# Putting a nanobody on the strand face of a PilZ domain: mutant by mutant

The problem with this site is mixed chemistry. The target is a PilZ domain-containing protein from *Sphingomonas*, and the binder is a nanobody (VHH). The strand face it sits on has a greasy centre surrounded by arginines, with a few acidic residues nearby, so a binder has to satisfy oil and charge side by side. Structures and outcomes here are all computed, and no experiment backs them.

Target: MDGFSGDAKGAPNSSPSDQRAHERNPALLMAMLQLEDDDEGPQQVRIRNLSERGLMAEPGYPVSVGTVAVLDLPGVGAVQGKVAWSAEGRIGIALDDSIDPAAVQAAGDS

Starting binder, the first reference: QVQLQESGGGLVQAGGSLRLSCVASGRTISDDFMVWFRQAPGKERKFVAAILSGGTDYAESVKGRFTISRDNAKNTVHLQMNSLKPEDTAVYYCHSVGIEDLEQYWGKGTQVTVSS

Numbering runs straight along each chain, not in an antibody scheme. On the target, M56, A84, W85, G92 and I93 form the greasy patch, R48, R53 and R90 bring positive charge, and E52 and E88 are acidic.

## 1. F33M

F33 is in the binder's CDR1. In the reference it packed against the target's M56, A84, W85, G92 and I93, the middle of the greasy patch.

Looked at F33M today. Predicted call: strongly reduces binding. The reference stayed as it was. The model could not settle on a placement for M33, so there are no new contacts to read. Methionine is greasy too, so the likely loss is the broad, rigid aromatic ring.

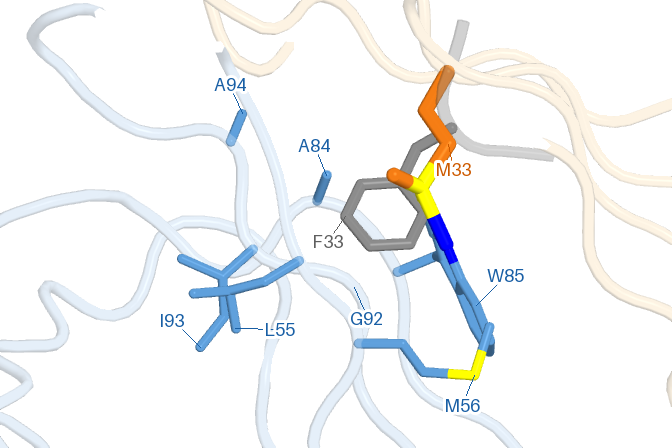
Close-up of F33M, with the old side chain in gray, the new one in orange and target residues, including M56, W85 and I93, in blue. The close-ups each come from a single predicted structure, whose polar contacts are dashed; the discussion ignores those that don't recur across predictions.

## 2. S53Y with I99Y

S53 (CDR2) made only slight contact with the target's S51 and R53. I99 (CDR3) packed on R53 and A94.

In this model, the pair appears to leave the binder about as good at binding the target as before, so neither swap was carried forward. Y53 packed on the target's R53 and hydrogen-bonded to it. Y99 kept its predecessor's packing and added side-chain hydrogen bonds to the backbone of R53 and L95. The contacts don't explain why these additions brought no predicted gain.

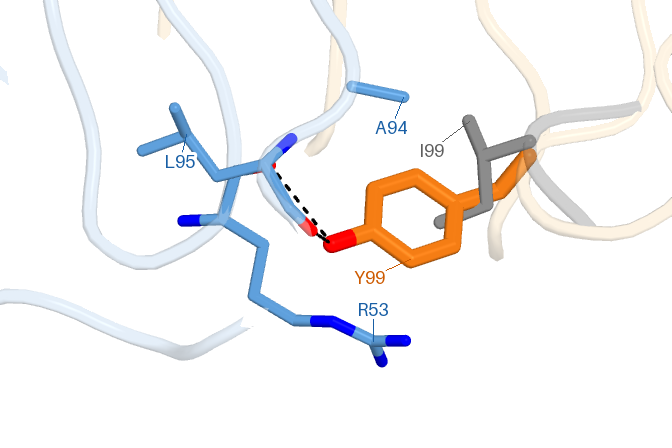
Close-up of I99Y, the old binder laid onto the new pose, with target residues R53, A94 and L95.

## 3. S53D with G54S

Both positions are in CDR2. S53 touched the target's S51 and R53 lightly, and G54 only grazed E23.

S53D plus G54S is expected to improve binding by a large margin, and both swaps went into the new reference. D53 formed a salt bridge with the target's R53 and hydrogen bonds to S51 and the R53 backbone. S54 made only slight contact with S51. Elsewhere, the binder's D31 gained a salt bridge with R53 and S30 a backbone hydrogen bond to it, while E100 lost its own salt bridge there. The likely reason is negative charge placed against an arginine, though the two swaps were not separated.

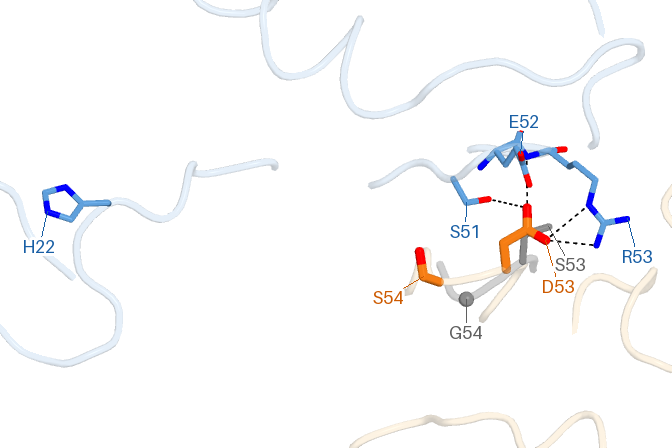
Close-up of S53D and G54S, with target residues H22, S51, E52 and R53.

## 4. S30G

S30 (CDR1) reached the target's R53 through a backbone hydrogen bond.

In silico, S30G should not noticeably alter affinity for the target, and the reference kept S30. G30 made the same backbone hydrogen bond. The side chain probably matters little here because the backbone makes the contact.

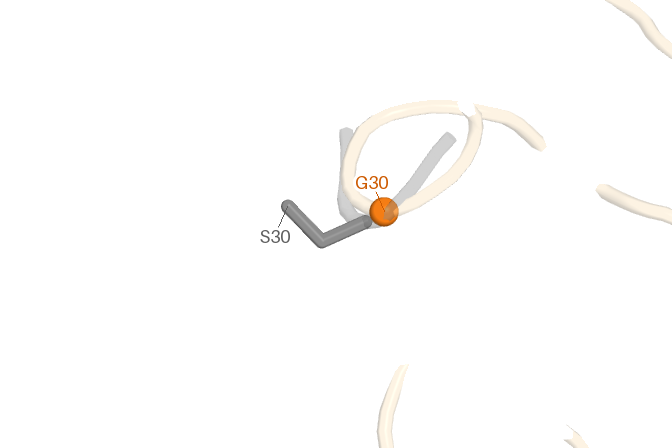
Close-up of S30G, with no target residue near enough to be drawn.

## 5. F33D

This was the same CDR1 position as in the first mutant, with F33 now packing on the target's M56, W85, G92 and I93.

If F33D is applied to the binder, predicted binding will go down sharply. F33 stayed. Again the model gave no trustworthy placement for the new residue. A small, charged side chain is probably a poor replacement for an aromatic ring in a greasy patch.

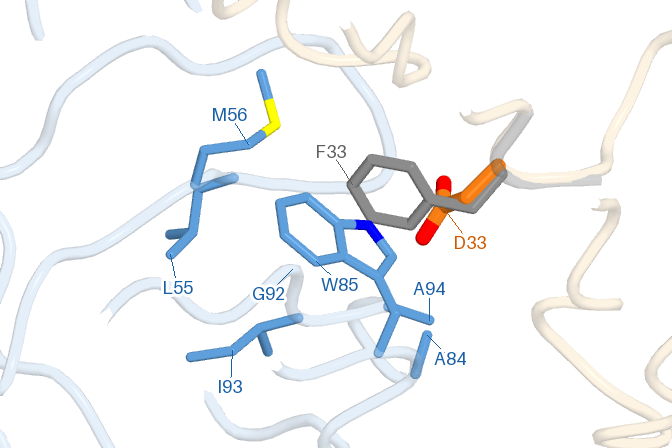
Close-up of F33D, laid onto the earlier design's pose, with target residues including M56, W85, G92 and I93.

## 6. G55Q

G55 (CDR2) lay close to the target's N49, L50, S51 and M56 but made only light contact.

Looked at G55Q next. Predicted call: reduces binding, and by a lot. The reference kept G55. Q55 packed on N49, but the binder's S30 and L52 lost their backbone hydrogen bonds to R53 and S51. L52 also traded packing on R53 for packing on G54. The likely problem is size, with a long side chain forced into a tight spot.

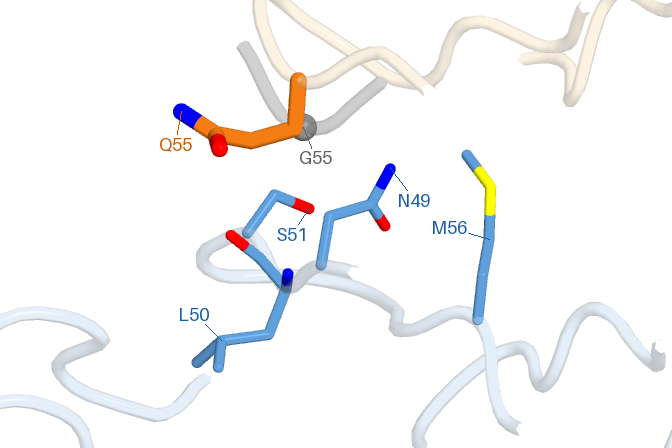
Close-up of G55Q, with target residues N49, L50, S51 and M56.

## 7. D57G

D57 (CDR2) packed on the target's R48 and M56 and formed salt bridges with both R48 and R90.

In this model, D57G appears to leave the binder far worse at binding the target, so D57 was kept. No reliable pose came back for the mutant. Glycine has no side chain to offer the two arginines, and that missing charge is the probable cause.

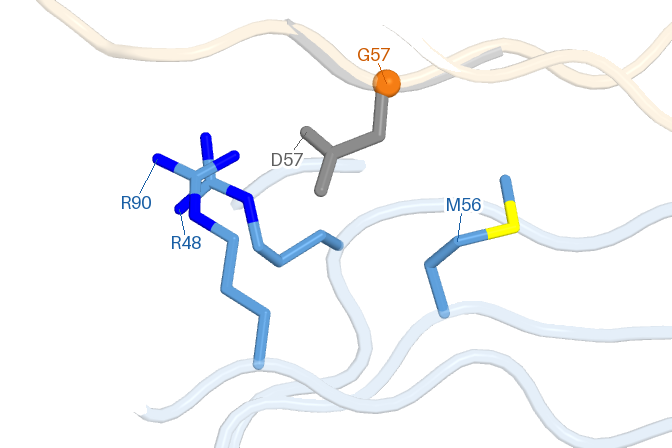
Close-up of D57G, laid onto the earlier design's pose, with target residues R48, M56 and R90.

## 8. L52N with L102F

L52 (CDR2) packed on the target's R53 and made a backbone hydrogen bond to S51. L102 (CDR3) packed on K82 and A84.

The pair is expected to weaken binding severely, and neither swap was kept. The model was unsure where either new residue went. Trading greasy leucine for polar asparagine may have hurt, but the larger F102 could be equally to blame.

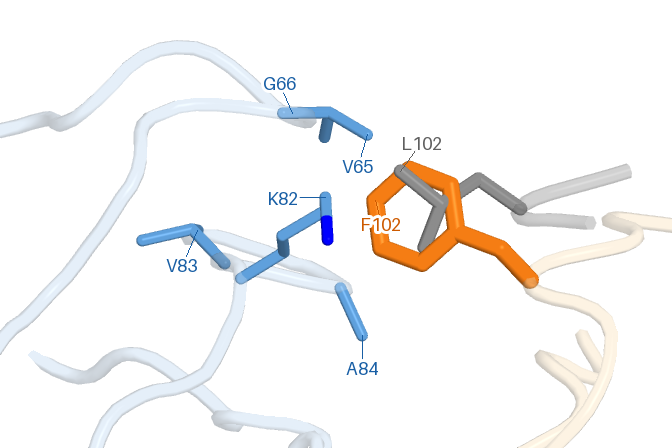
Close-up of L102F, with target residues V65, G66, K82, V83 and A84.

## 9. Y58D

Y58 (CDR2) contacted the target's R90 through a backbone hydrogen bond.

In silico, Y58D should leave affinity for the target roughly where it was. The reference kept Y58. D58 preserved the backbone hydrogen bond, which probably explains why so different a side chain was tolerated.

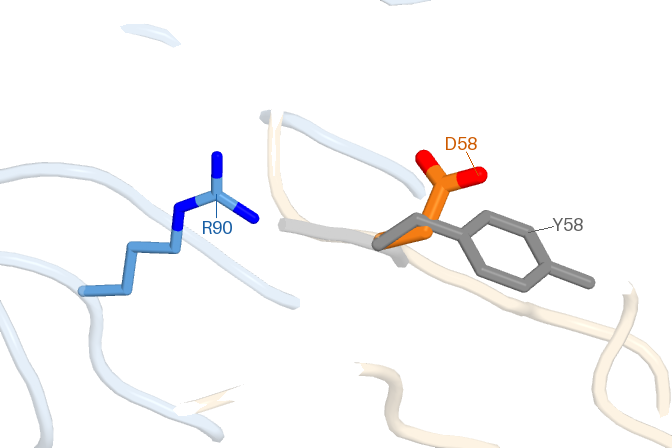
Close-up of Y58D, with target residue R90.

## 10. L52G

L52 still packed on the target's R53, with its backbone hydrogen-bonded to S51.

If L52G is applied to the binder, predicted binding will go down, though less drastically than in the worst mutants. L52 stayed. G52 kept only a faint touch on M56. The binder's D53 lost its salt bridge with R53, and S30 lost its backbone hydrogen bond there. F33 and F47 picked up some packing, evidently not enough to compensate. The simplest inference is that the greasy side chain was missed.

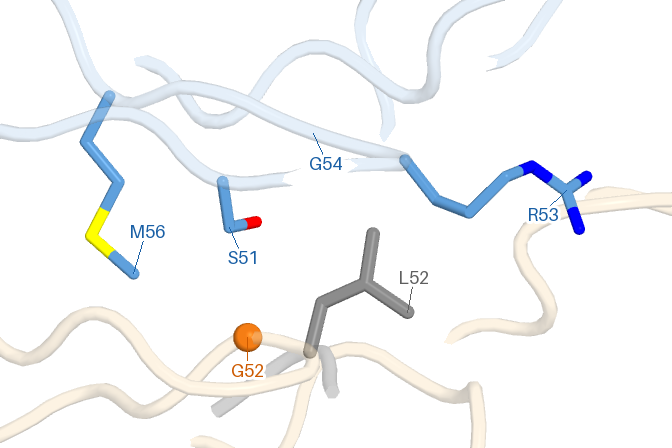
Close-up of L52G, with target residues S51, R53, G54 and M56.

## 11. S30T

S30 was still using its backbone to hydrogen-bond the target's R53.

Looked at S30T as well. Predicted call: does next to nothing to binding. The reference kept S30. T30 made the same backbone hydrogen bond, which again suggests that the side chain has little say here.

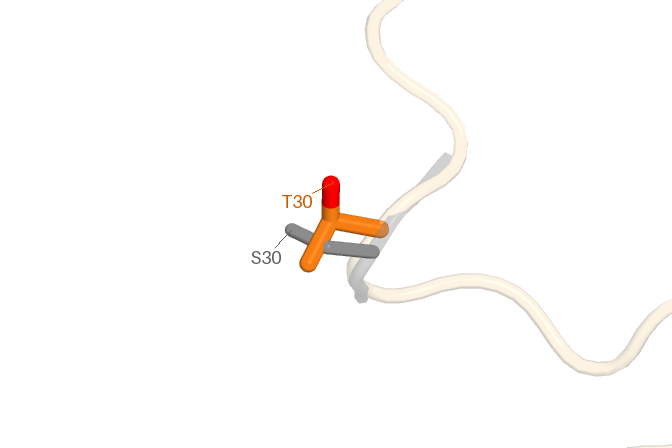
Close-up of S30T, with no target residue near enough to be drawn.

## 12. G55L with Y58L

G55 sat lightly against the target's N49, L50, S51 and M56, and Y58 held R90 through its backbone.

In this model, the pair appears to leave the binder worse at binding the target, and neither swap was kept. L55 packed on all four of its neighbours, and L58 kept the backbone bond to R90. However, L52 lost its backbone bond to S51, and D53 lost part of its grip on S51 and R53. Leucine's bulk at 55 is a plausible cause, but the pair leaves that unproven.

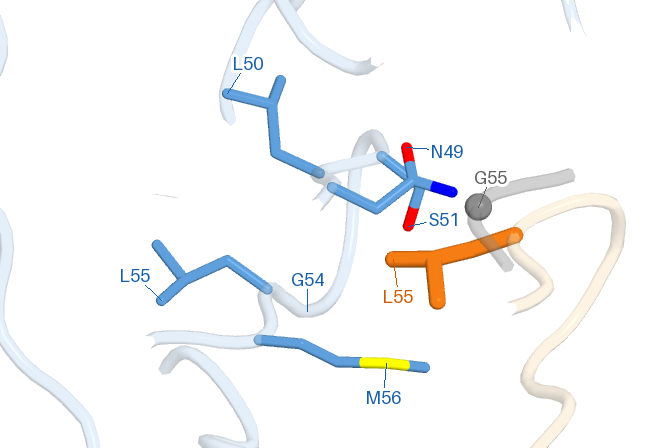
Close-up of G55L, with target residues N49, L50, S51, G54, L55 and M56.

## 13. V35K with A50V

V35 (CDR1) and A50 (CDR2) both packed on the target's W85.

The pair is expected to weaken binding, so both original residues stayed. K35 still packed on W85, and V50 reached M56 as well. Meanwhile F47 lost its packing on W85, and L52 lost its contacts with S51 and R53. A charged lysine in greasy surroundings is the likelier culprit, though the swaps were not tested apart.

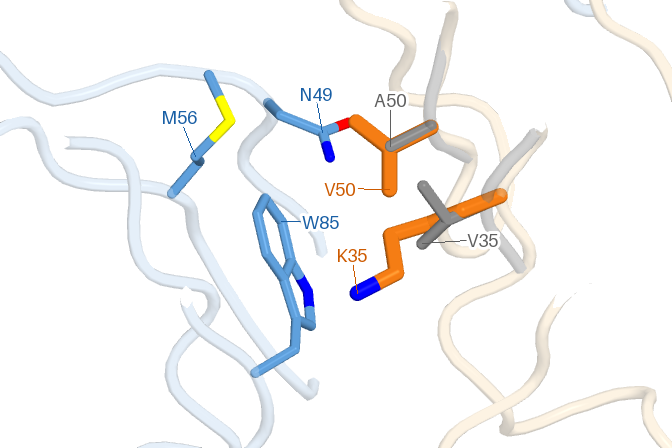
Close-up of V35K and A50V, the old binder laid onto the new pose, with target residues N49, M56 and W85.

## 14. V35T with L102W

V35 packed on the target's W85, and L102 on K82 and A84.

In silico, this pair should lower affinity for the target by a wide margin. The reference was unchanged. T35 gained a hydrogen bond to W85, and W102 spread over V65, G66, K82, V83 and A84. Yet the whole pose shifted, and the R53 contacts of S30 and D31 were lost. Tryptophan's size may have pushed the binder out of place.

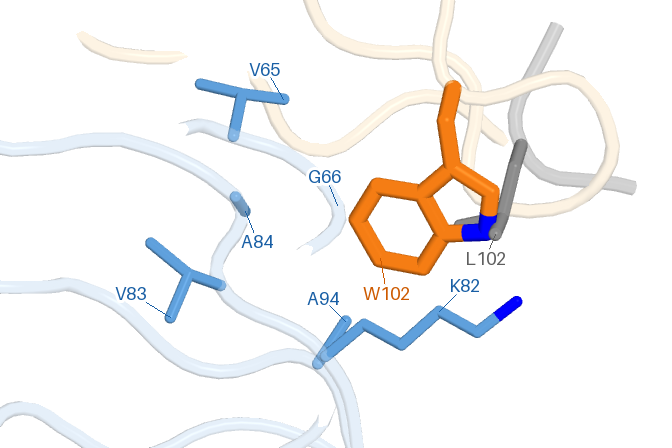
Close-up of L102W, with target residues V65, G66, K82, V83, A84 and A94.

## 15. A59Y with L102T

A59 (CDR2) only brushed the target's R90, while L102 packed on K82 and A84.

If both swaps are applied to the binder, predicted binding will go down heavily. Neither was kept. Y59 packed on E88, but T102 held no lasting contact with the target. The pose shifted, and F47 lost its backbone hydrogen bond to E88. Threonine is smaller and more polar than leucine, which may account for the lost packing.

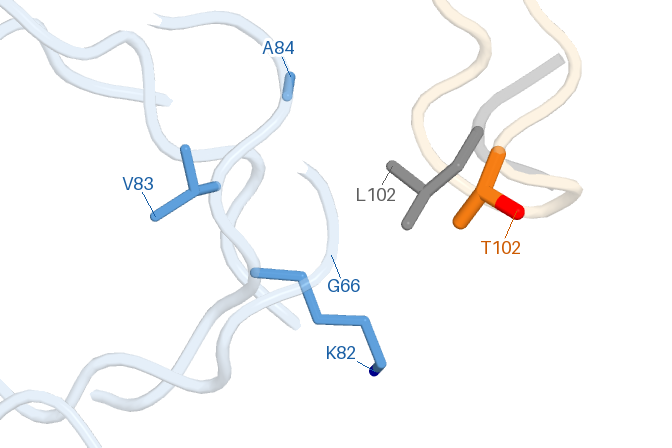
Close-up of L102T, with target residues G66, K82, V83 and A84.

## 16. A50E with I99W

A50 packed on the target's W85, and I99 on R53 and A94.

Looked at these two together. Predicted call: greatly reduces binding. Both original residues stayed. Neither new side chain could be placed with any certainty. A charged glutamate facing W85 is one plausible fault and the bulk of W99 another.

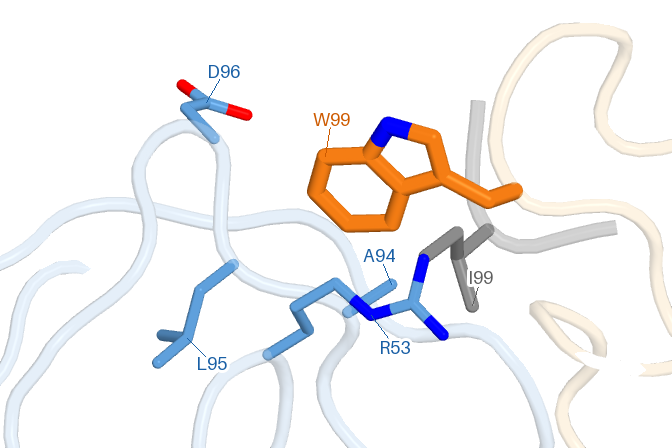
Close-up of I99W, laid onto the earlier design's pose, with target residues R53, A94, L95 and D96.

## 17. G55A

G55 was still the glycine resting lightly against the target's N49, L50, S51 and M56.

In this model, G55A appears to leave the binder better at binding the target, and A55 joined the reference. It packed on N49, L50 and S51. L52 gained packing on G54 but lost its backbone bond to S51. The likely reason is that a single methyl group adds greasy contact without much bulk.

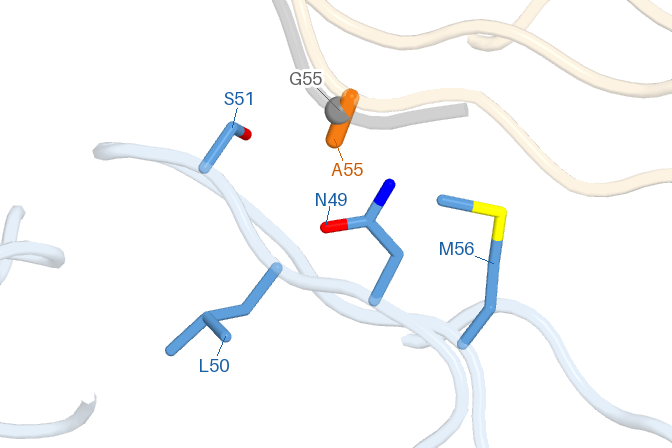
Close-up of G55A, with target residues N49, L50, S51 and M56.

## 18. D31N with D57I

D31 (CDR1) formed a salt bridge with the target's R53. D57 did the same with R48 and R90, and also packed on R48 and M56.

The pair is expected to weaken binding, and neither swap was kept. N31 found no stable partner. The binder settled in a different pose, with I57 on L35, E36, V68, A69 and V70. Both swaps removed a negative charge that had faced arginine, which probably undid the original placement.

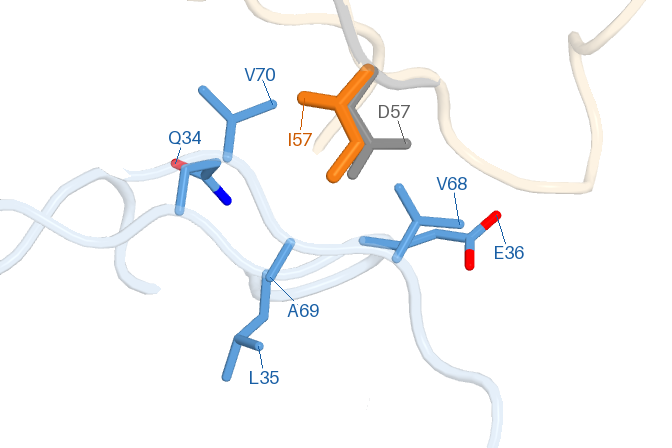
Close-up of D57I, the old binder laid onto the new pose, with target residues Q34, L35, E36, V68, A69 and V70.

## What this target wants

The overall best is the starting binder plus S53D, G54S and G55A, predicted to bind far better than the start.

Final binder: QVQLQESGGGLVQAGGSLRLSCVASGRTISDDFMVWFRQAPGKERKFVAAILDSATDYAESVKGRFTISRDNAKNTVHLQMNSLKPEDTAVYYCHSVGIEDLEQYWGKGTQVTVSS

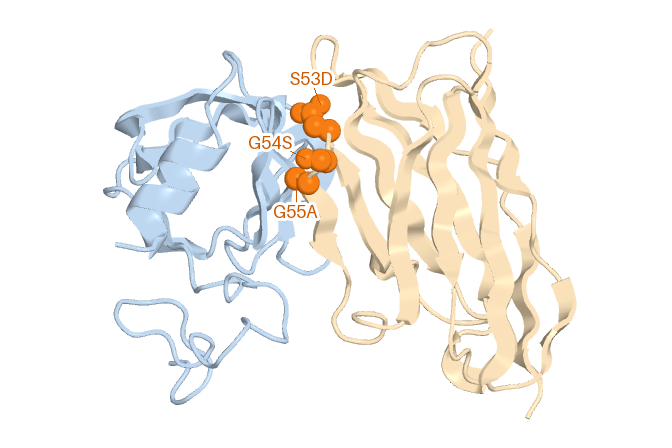
The whole final complex, with the target in pale blue, the binder in pale orange and the side chains that differ from the start as orange spheres.

The predictions favor a large aromatic at 33, over the target's M56, W85 and I93; neither methionine nor aspartate would do. Around that centre they favor acids facing arginines. D57 answers R48 and R90, and losing it to glycine was costly. D53 answers R53, although its gain came together with G54S. D31 probably helps at R53 too, but it was only changed alongside D57.

Position 55 wants something very small. Alanine was favored over glycine, glutamine was not, and leucine fared badly in a pair. Position 52 wants a greasy side chain, since glycine alone cost binding. Leucine looks best at 102, where phenylalanine, tryptophan and threonine all did badly, though always with a second swap. Charge at 35 or 50, near W85, looks unwise on similarly paired evidence.

Positions 30 and 58 work through their backbone and tolerated single swaps, so they have room for changes made for other reasons. Finally, more contacts did not guarantee a better prediction: W102 touched more of the target than L102 did, in a mutant that ranked far lower.